The site on this target poses a problem of mixed chemistry. Oily side chains, which favor burial, lie among acidic and basic ones, which favor water or an opposite charge, and a binder has to accommodate both. The target is apoptosis-associated speck-like protein containing a CARD, from Hyloidea, possibly a single domain of it. All structures and binding outcomes here are computed, and none is measured.

Target sequence: MSGYTSQETTKMEDQGAAAGDENHFVDEHRTELIQRVTLVSPILDDLLQLRLLTCEAYNKVRRIQTSEDQMRELYDYVNSWGSKDKDKFLQSLIKHNSPLIRDLEGS

Starting minibinder: SNYLEEKLRDEGGFSDAQVRAVVDVYNSAKTPKGRNQIRAAFYLYLKELSGKKFKDLSESDKEAIIKALVKRLQ

Modelled complex:
């Protein structure tokens, strides 16, 4: 029991999704998102409110000088998230950067 | 029995037929890239409904989302 959780038996991944999170939209487009997202602070605010970042992580990213390095540091946290939490990140990206996400979705 | 199905039904009030249509589109995307695109398209169309909450979608809104997702697959 301790080596297994019931959550793995009910997820969409079991019904046709690839295992793990390497196939999420935010992982697929990591490089473009790092390079092209310039409005990082509102995304960080959303993620803090959703409790996907601790206050310490939030402050660490905010103190970084360039948007590219902010996004690169943010991905150190995102890489450990499950697909549900990556969806929340995607929704924040759409909220603040919808033309960019629309362009990436179309490619 | 998965997050997308439960979210559509419980938050959006999508009928069983509407949920099946969305799931069928998602599952018909045979590559991870295709599935990623369908998921992103869904959230983009939801945003385009301009301030509506999931629970406030009309029947025509839901049908438009499904139609747009089917078109995206083609």
């Amino acid at each position: 029991m301790s080596g297994y959780t019931s959550q793995e038996t009910t997820k969409m991944e079991d019904q046709g999704a690839a295992a793990g999170d390497e196939n999420h939209f935010v992982d697929e487009h990591r490089t473009e998102l790092i390079q092209r997202v310039t409005l990082v602070s509102p995304i960080l605010d959303d993620l803090l409110q959703l409790r996907l970042l601790t206050c310490e992580a939030y402050n660490k990213v905010r103190r970084i000088q360039t948007s590219e390095d902010q996004m690169r540091e943010l991905y150190d946290y995102v890489n450990s998230w499950g697909s549900k939490d990556k969806d929340k990140f995607l929704q924040s990206l759409i909220k603040h950067n919808s033309p960019l996400i629309r362009d990436l979705e179309g490619s | 029995s998965n997050y997308l199905e439960e979210k559509l039904r419980d938050e959006g009030g999508f009928s069983d037929a509407q949920v099946r249509a969305v799931v069928d589109v998602y599952n018909s995307a045979k590559t991870p890239k295709g599935r990623n695109q369908i998921r992103a398209a869904f959230y983009l169309y939801l945003k385009e409904l301009s301030g509506k909450k999931f629970k406030d979608l009309s029947e025509s809104d839901k049908e438009a989302i499904i139609k747009a997702l089917v078109k995206r697959l083609q």

The binder meets the target mainly through its third helix, which runs along the target's F25, I94 and I101 and the acidic E28, D87 and E105. Each candidate makes replacements in the best design so far and is compared with it. Only those from an improved candidate carry forward.

What is your best estimate: does A40→S strengthen, weaken or preserve binding?

Result: It weakens it greatly, by this estimate. The binder's A40, in helix 3, rests against the target's F25 and E105, and with serine no reliable pose emerges. Serine adds only a hydroxyl, which suggests that this spot tolerates polarity or extra bulk poorly.

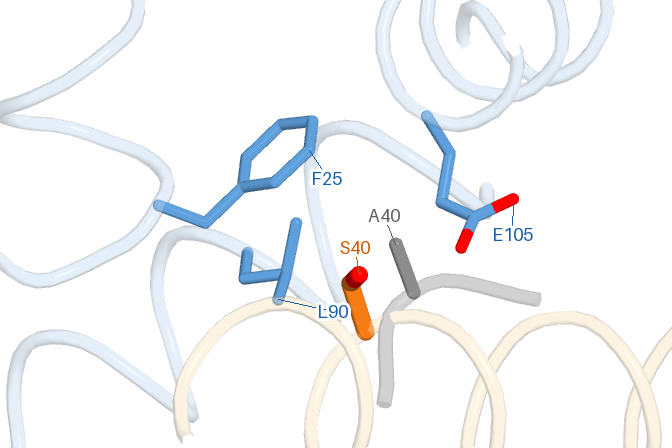
A40→S near the target's F25, L90 and E105, with the old side chain gray, the new one orange and target residues blue. Here and below, any dashes link polar atoms that lie close in one sampled model; the text follows the consensus of the predictions, so the two can differ.

I can only afford variants that improve binding. Does P32→K qualify?

Result: It doesn't; predicted binding falls steeply. The binder's P32, early in helix 3, has no lasting target contact, yet the lysine variant cannot be placed with confidence. The contacts do not explain the loss.

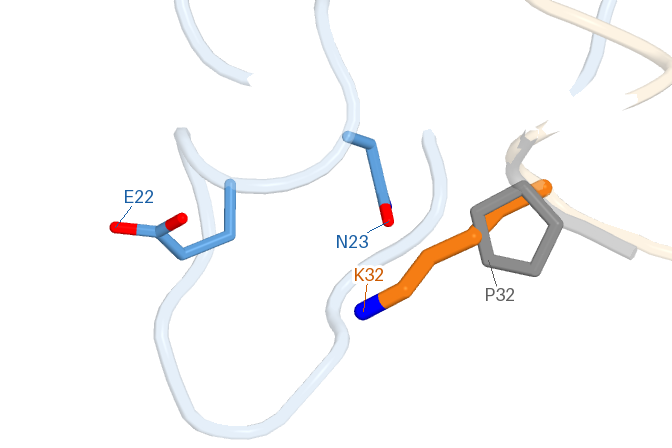
P32→K near the target's E22 and N23.

Briefly: Y26→E/K33→R and binding?

Result: The pair is predicted to impair it. In helix 2, the binder's Y26 lies against the target's M12, a contact glutamate does not keep. Arginine at 33 preserves the salt bridge to the target's E28, but the pose shifts and the binder's Q37 loses its hydrogen bond to the backbone of the target's E105. Keeping the charge pair is evidently not enough.

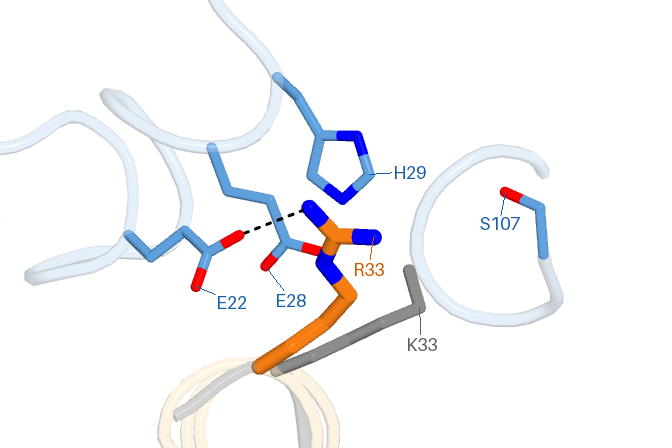
K33→R near the target's E22, E28 and H29.

Would N27→A/A40→Q count as an affinity-maturing change?

Result: No, it sharply erodes predicted affinity. The binder's N27, in helix 2, has no steady partner, whereas glutamine at 40 brings a long polar group to the target's F25. No dependable pose remains. Position 40 is the likelier cause, though the pair does not isolate it.

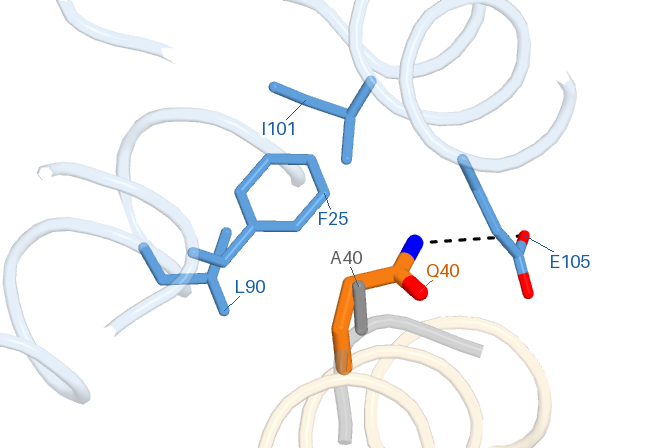
A40→Q near the target's F25, L90, I101 and E105.

Should I expect S1→Y to boost binding?

Result: No, expect a decline. The binder's first residue only grazes the target's T10 and K11, and with a large ring there the pose becomes uncertain. So faint a contact offers little explanation.

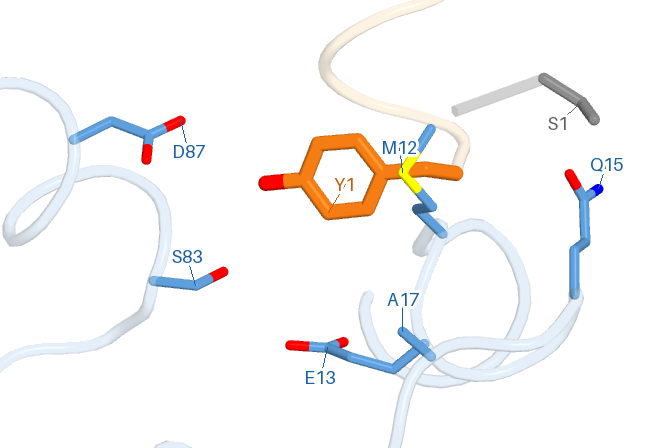
S1→Y, with the variant laid onto the earlier design's pose, near the target's M12, E13 and Q15.

By your estimate, does L4→M/K33→Y strengthen, weaken or preserve binding?

Result: It weakens it greatly, by this estimate, leaving no reliable pose. The binder's L4, in helix 1, touches the target's M12, and its K33 pairs with the target's E28. Methionine stays oily, but tyrosine cannot form a salt bridge, which may account for part of the loss.

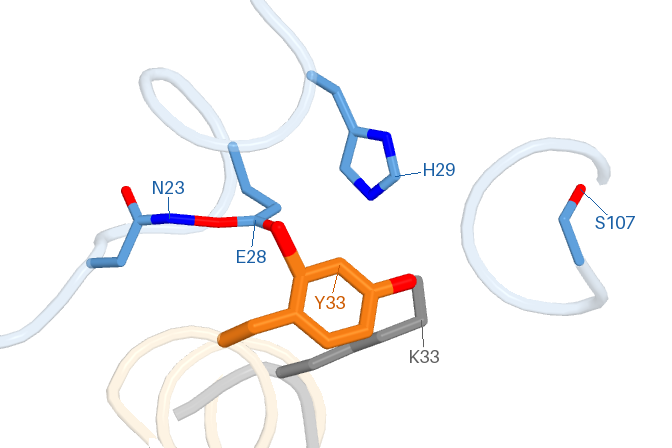
K33→Y near the target's N23, E28 and H29.

Does R35→K/A40→L qualify for a budget reserved for better binders?

Result: It doesn't; computed binding drops far. The binder's R35, in helix 3, has no stable contact here, and lysine keeps its charge. Leucine at 40 is nonpolar but much larger than alanine, so crowding against the target's F25 could explain why no convincing pose appears.

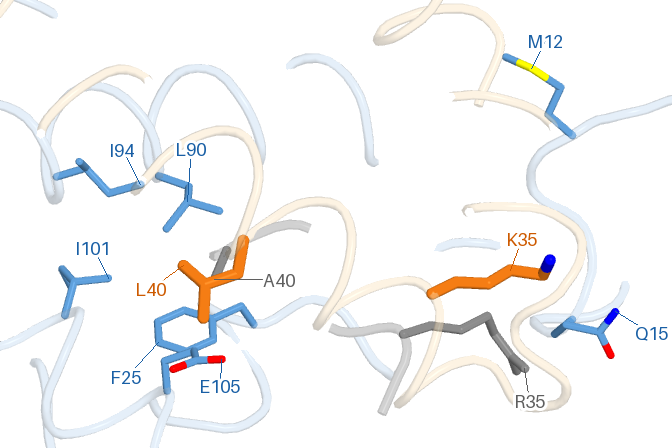
A40→L and R35→K, with the target's M12, F25, L90 and I101.

In short: Q37→E and binding?

Result: It impairs it, in the prediction. The binder's Q37, in helix 3, hydrogen-bonds to the backbone of the target's E105, and with glutamate the pose is doubtful. Glutamate cannot donate a hydrogen bond as the amide can, and the acidic surroundings probably repel it.

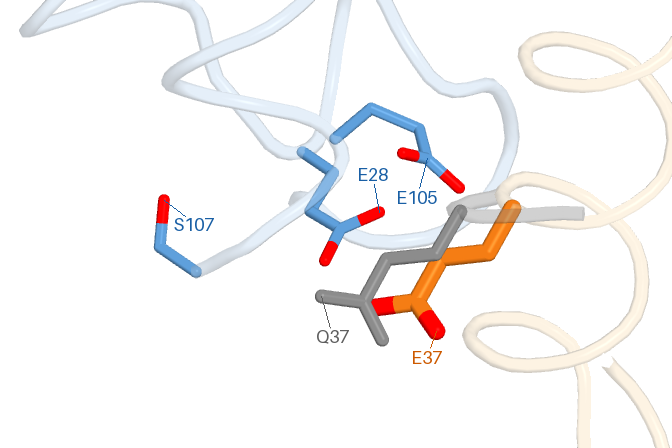
Q37→E near the target's E28, E105 and S107.

Would S1→L/Y43→H be considered affinity-maturing?

Result: No, modelled affinity erodes, and the pose is unsettled. The binder's Y43, in helix 3, hydrogen-bonds to the target's D87 and lies along D87 and Q91. The shorter histidine may not reach as well, but position 1 also changes, and replacing it alone has already hurt.

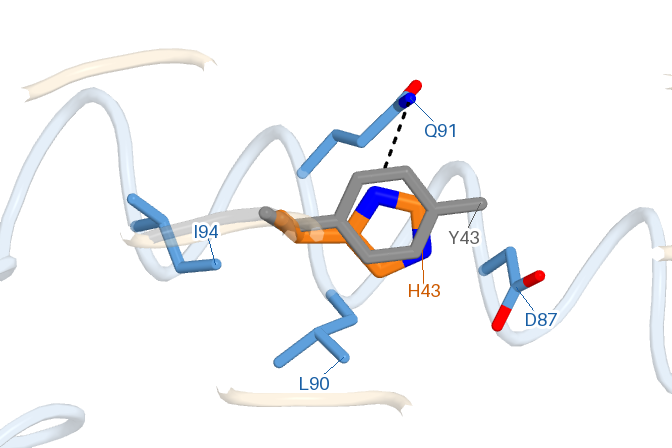
Y43→H near the target's D87, L90, Q91 and I94.

Should I expect a boost in binding from R39→I?

Result: Yes, a boost is predicted, and this candidate becomes the best design so far. In helix 3, the binder's R39 forms a salt bridge with the target's D87, while isoleucine merely brushes D87 and L90. The binder's R72 also stops leaning on the target's E105. Contacts alone do not explain the gain; perhaps a compact, oily residue sits more easily beside the target's L90.

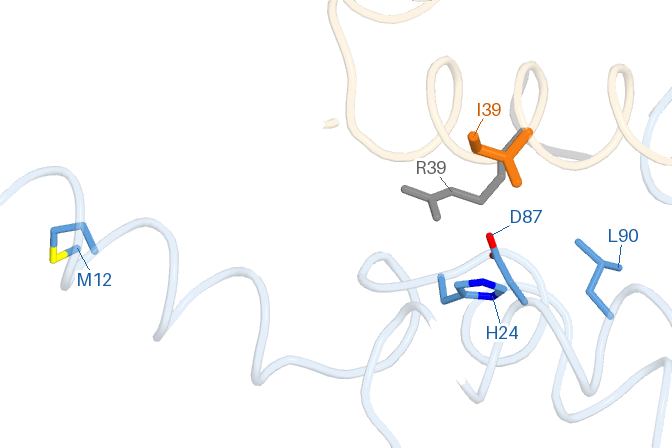
R39→I near the target's H24, D87 and L90.

Could you estimate whether P32→H/A40→V strengthens, weakens or preserves binding?

Result: It weakens it greatly, by this estimate. The binder's P32 now touches the target's E22; histidine keeps that contact and hydrogen-bonds to the backbone of N23. Valine at 40 adds contact with the target's L90. Despite further new bonds elsewhere, the binder's N36, Q37 and Y43 lose their hydrogen bonds to the target's E28, E105 and D87, respectively. Extra bulk may be nudging helix 3 out of its seat.

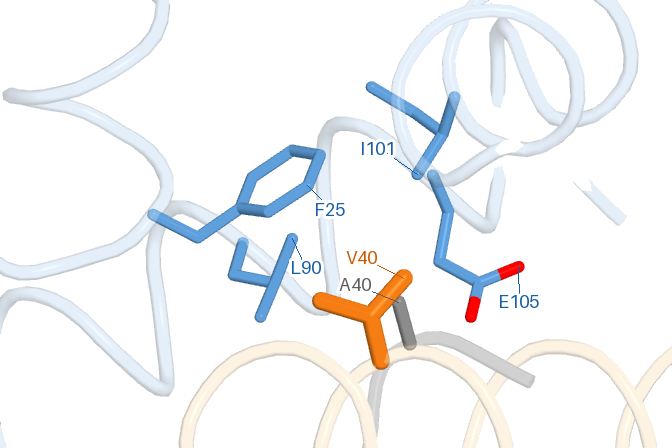
A40→V near the target's F25, L90, I101 and E105.

My budget covers only improvements in binding. Does N36→R/L44→V qualify?

Result: It doesn't; predicted binding plunges and no trustworthy pose remains. The binder's N36 fits against the target's H24 and F25, hydrogen-bonding to E28 and the backbone of E22. The binder's L44 covers the target's I94, I101, R102 and E105. Arginine may be too long for the first spot, or valine too short for the second.

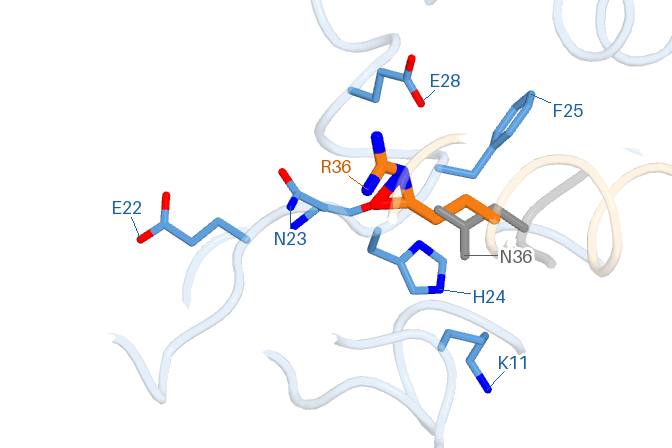
N36→R near the target's E22, H24, F25 and E28.

Briefly: K7→A/A40→L and binding?

Result: A severe impairment is predicted, with no settled pose. The binder's K7, in helix 1, only skims the target's Q91, so alanine removes little contact. Leucine at 40 has now fared badly with different partners, which points to crowding by the target's F25.

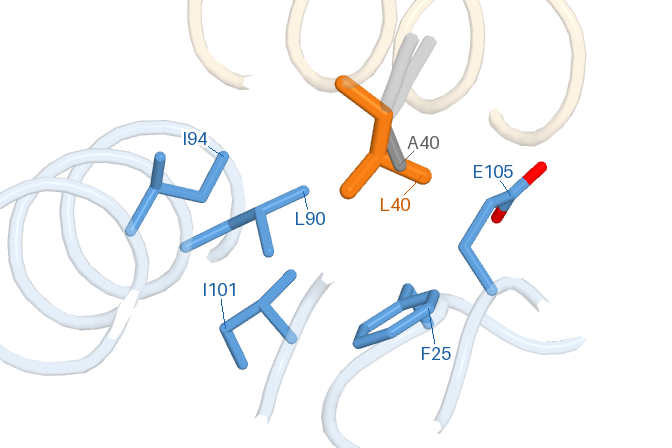
A40→L near the target's F25, L90, I94 and I101.

Is K33→Y/A40→Y an affinity-maturing change?

Result: No, computed affinity erodes heavily, and the binder cannot be placed reliably. Its K33 rests on the target's E28, and its A40 on the target's F25 and E105. One ring removes a positive charge beside an acid and the other probably lacks room; their effects cannot be separated.

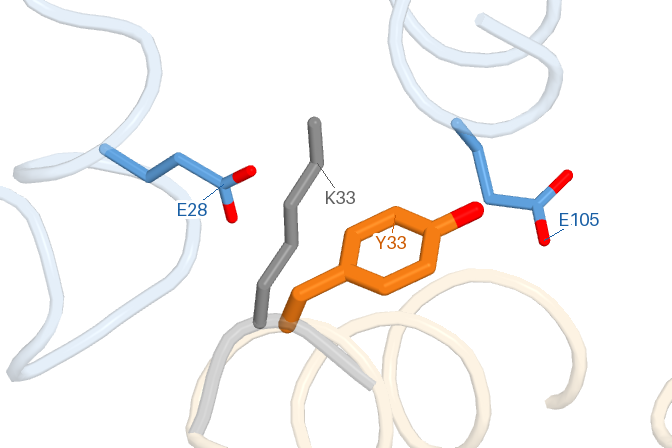
K33→Y, with the variant laid onto the earlier design's pose, near the target's E28 and E105.

Should I expect P32→V/K47→Y to boost binding?

Result: Yes, a boost is likely, and both replacements join R39→I in the best design so far. The binder's K47 touches only the target's I94, whereas tyrosine spreads over I94, K95 and S98. Valine at 32 meets the target's N23 instead of E22, and the binder's V23 and A41 gain contact with the target's M12 and E105, respectively. A broad ring plausibly suits this partly oily surface, though neither replacement is tested alone.

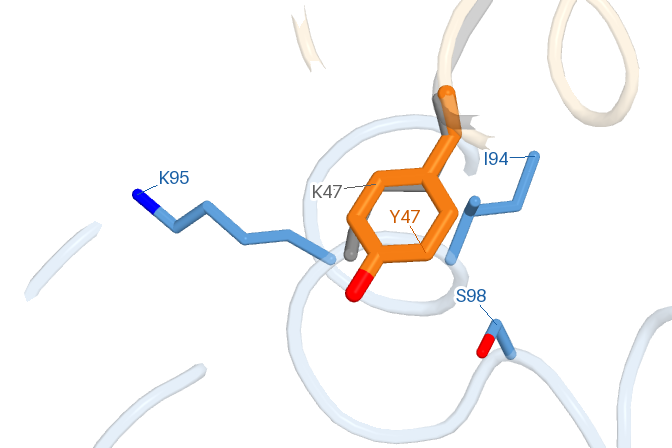
K47→Y, with the old binder laid onto the new pose, near the target's I94, K95 and S98.

What is your estimate for I39→L/A40→V: stronger, weaker or unchanged binding?

Result: Much weaker, by this estimate. Leucine at 39 grazes the target's D87 as isoleucine does, and valine at 40 again reaches the target's L90. The pose shifts, gaining polar contacts with the target's E28 and K95, but the binder's N36 leaves the target's F25, and its V23 and Y26 leave the target's M12. Even valine seems too large at 40.

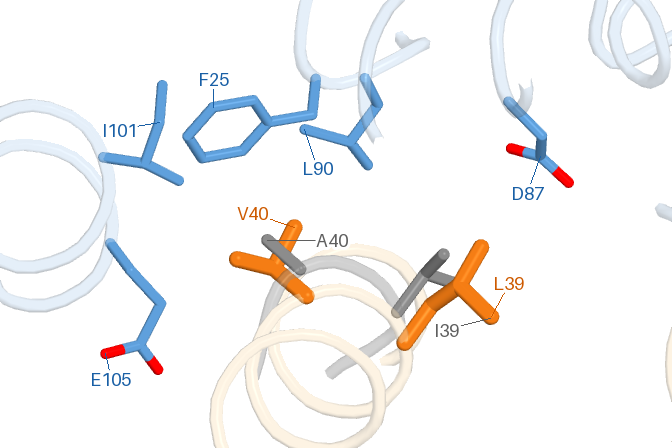
A40→V and I39→L, with the target's F25, D87, L90 and E105.

If I pay only for improved binding, does R35→T/A40→N qualify?

Result: It doesn't; modelled binding falls a long way, without a credible pose. The binder's R35 now forms a salt bridge with the target's E13, which threonine cannot supply. Asparagine at 40 brings both bulk and polarity to the target's F25. Either could contribute.

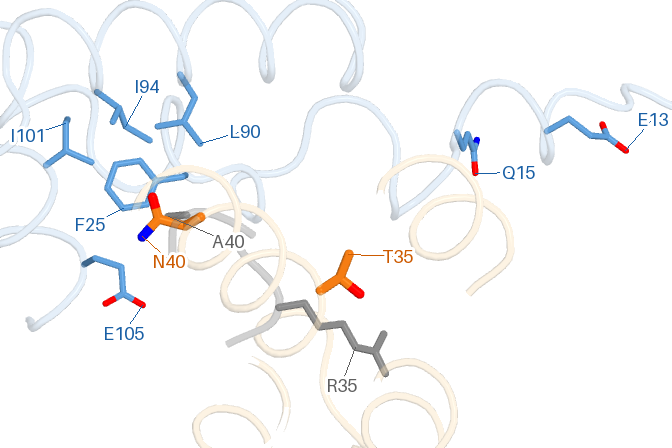
A40→N and R35→T, with the target's E13, F25, L90 and E105.

K7→F/L44→M and binding?

Result: It improves greatly, in the prediction, and this becomes the best design so far. The binder's K7 has no steady contact, and phenylalanine just brushes the target's Q91. Methionine at 44 keeps leucine's contacts with the target's I94, I101 and R102, while both it and the binder's A41 leave the target's E105. The binder's Y3 gains contact with the target's S83 and K88, including a backbone hydrogen bond to S83. Flexible methionine may fit the oily patch better while helix 1 settles closer, but the credit belongs to the pair.

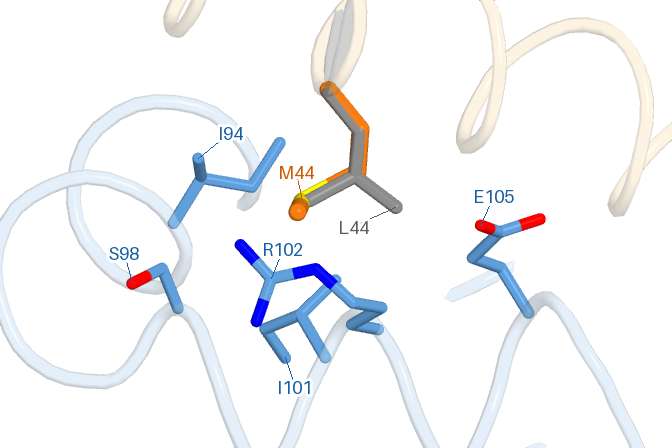
L44→M near the target's I94, I101, R102 and E105.

Would Y3→E/N36→L be considered an affinity-maturing change?

Result: No, it strongly erodes predicted affinity, and no dependable pose is found. The binder's Y3 lies across the target's S83, K84, D87 and K88, and glutamate gives up that broad ring. Leucine at 36 cannot make asparagine's hydrogen bonds to the target's E22 and E28. Both losses plausibly matter.

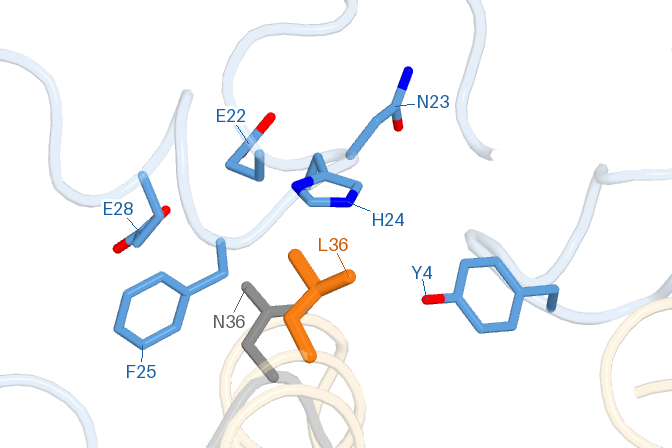
N36→L near the target's E22, H24, F25 and E28.

The best design overall carries K7→F/P32→V/R39→I/L44→M/K47→Y. It is predicted to bind far better than the start, with a confidently modelled interface.

Final sequence: SNYLEEFLRDEGGFSDAQVRAVVDVYNSAKTVKGRNQIIAAFYMYLYELSGKKFKDLSESDKEAIIKALVKRLQ

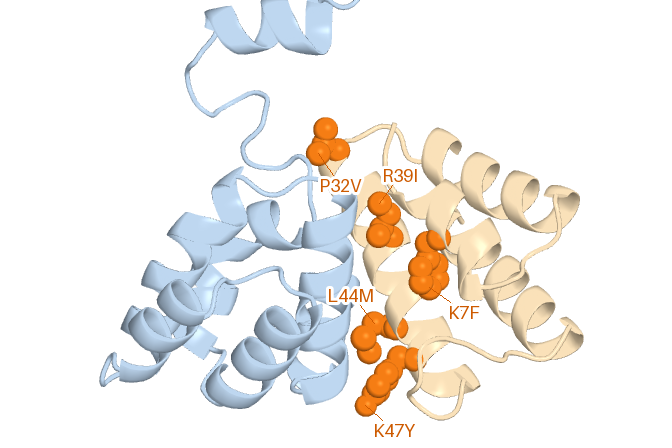
The final complex, with the target pale blue, the binder pale orange and side chains that differ from the start as orange spheres.

The predictions favor a binder whose third helix sits close to the target, with alanine at 40 against the target's F25. Every candidate that changes this alanine fares far worse, although only serine is tested alone. They also favor methionine at 44 over the target's I94 and I101, and tyrosine at 47 over its I94 and K95. These arrive together with phenylalanine at 7 and valine at 32, respectively, so their separate worth is unknown. At 39, isoleucine is preferred to arginine despite the lost salt bridge.

Around this core, the predictions favor keeping the binder's N36 and Y43 for hydrogen bonds to the target's E28 and D87, its K33 beside the target's E28, and its Y3 across the target's S83, K84, D87 and K88, though this evidence comes from paired replacements. At the rim, the final model pairs the binder's E11, E48 and R72 with the target's K88, R102 and E105, respectively, and rests the binder's F54 on the target's Q91 and I94; none of these binder positions is varied.

The predictions disfavor anything larger or more polar than alanine at 40, glutamate at 37, lysine at 32 and tyrosine at 1. They also caution against chasing new contacts at the expense of the close fit of helix 3.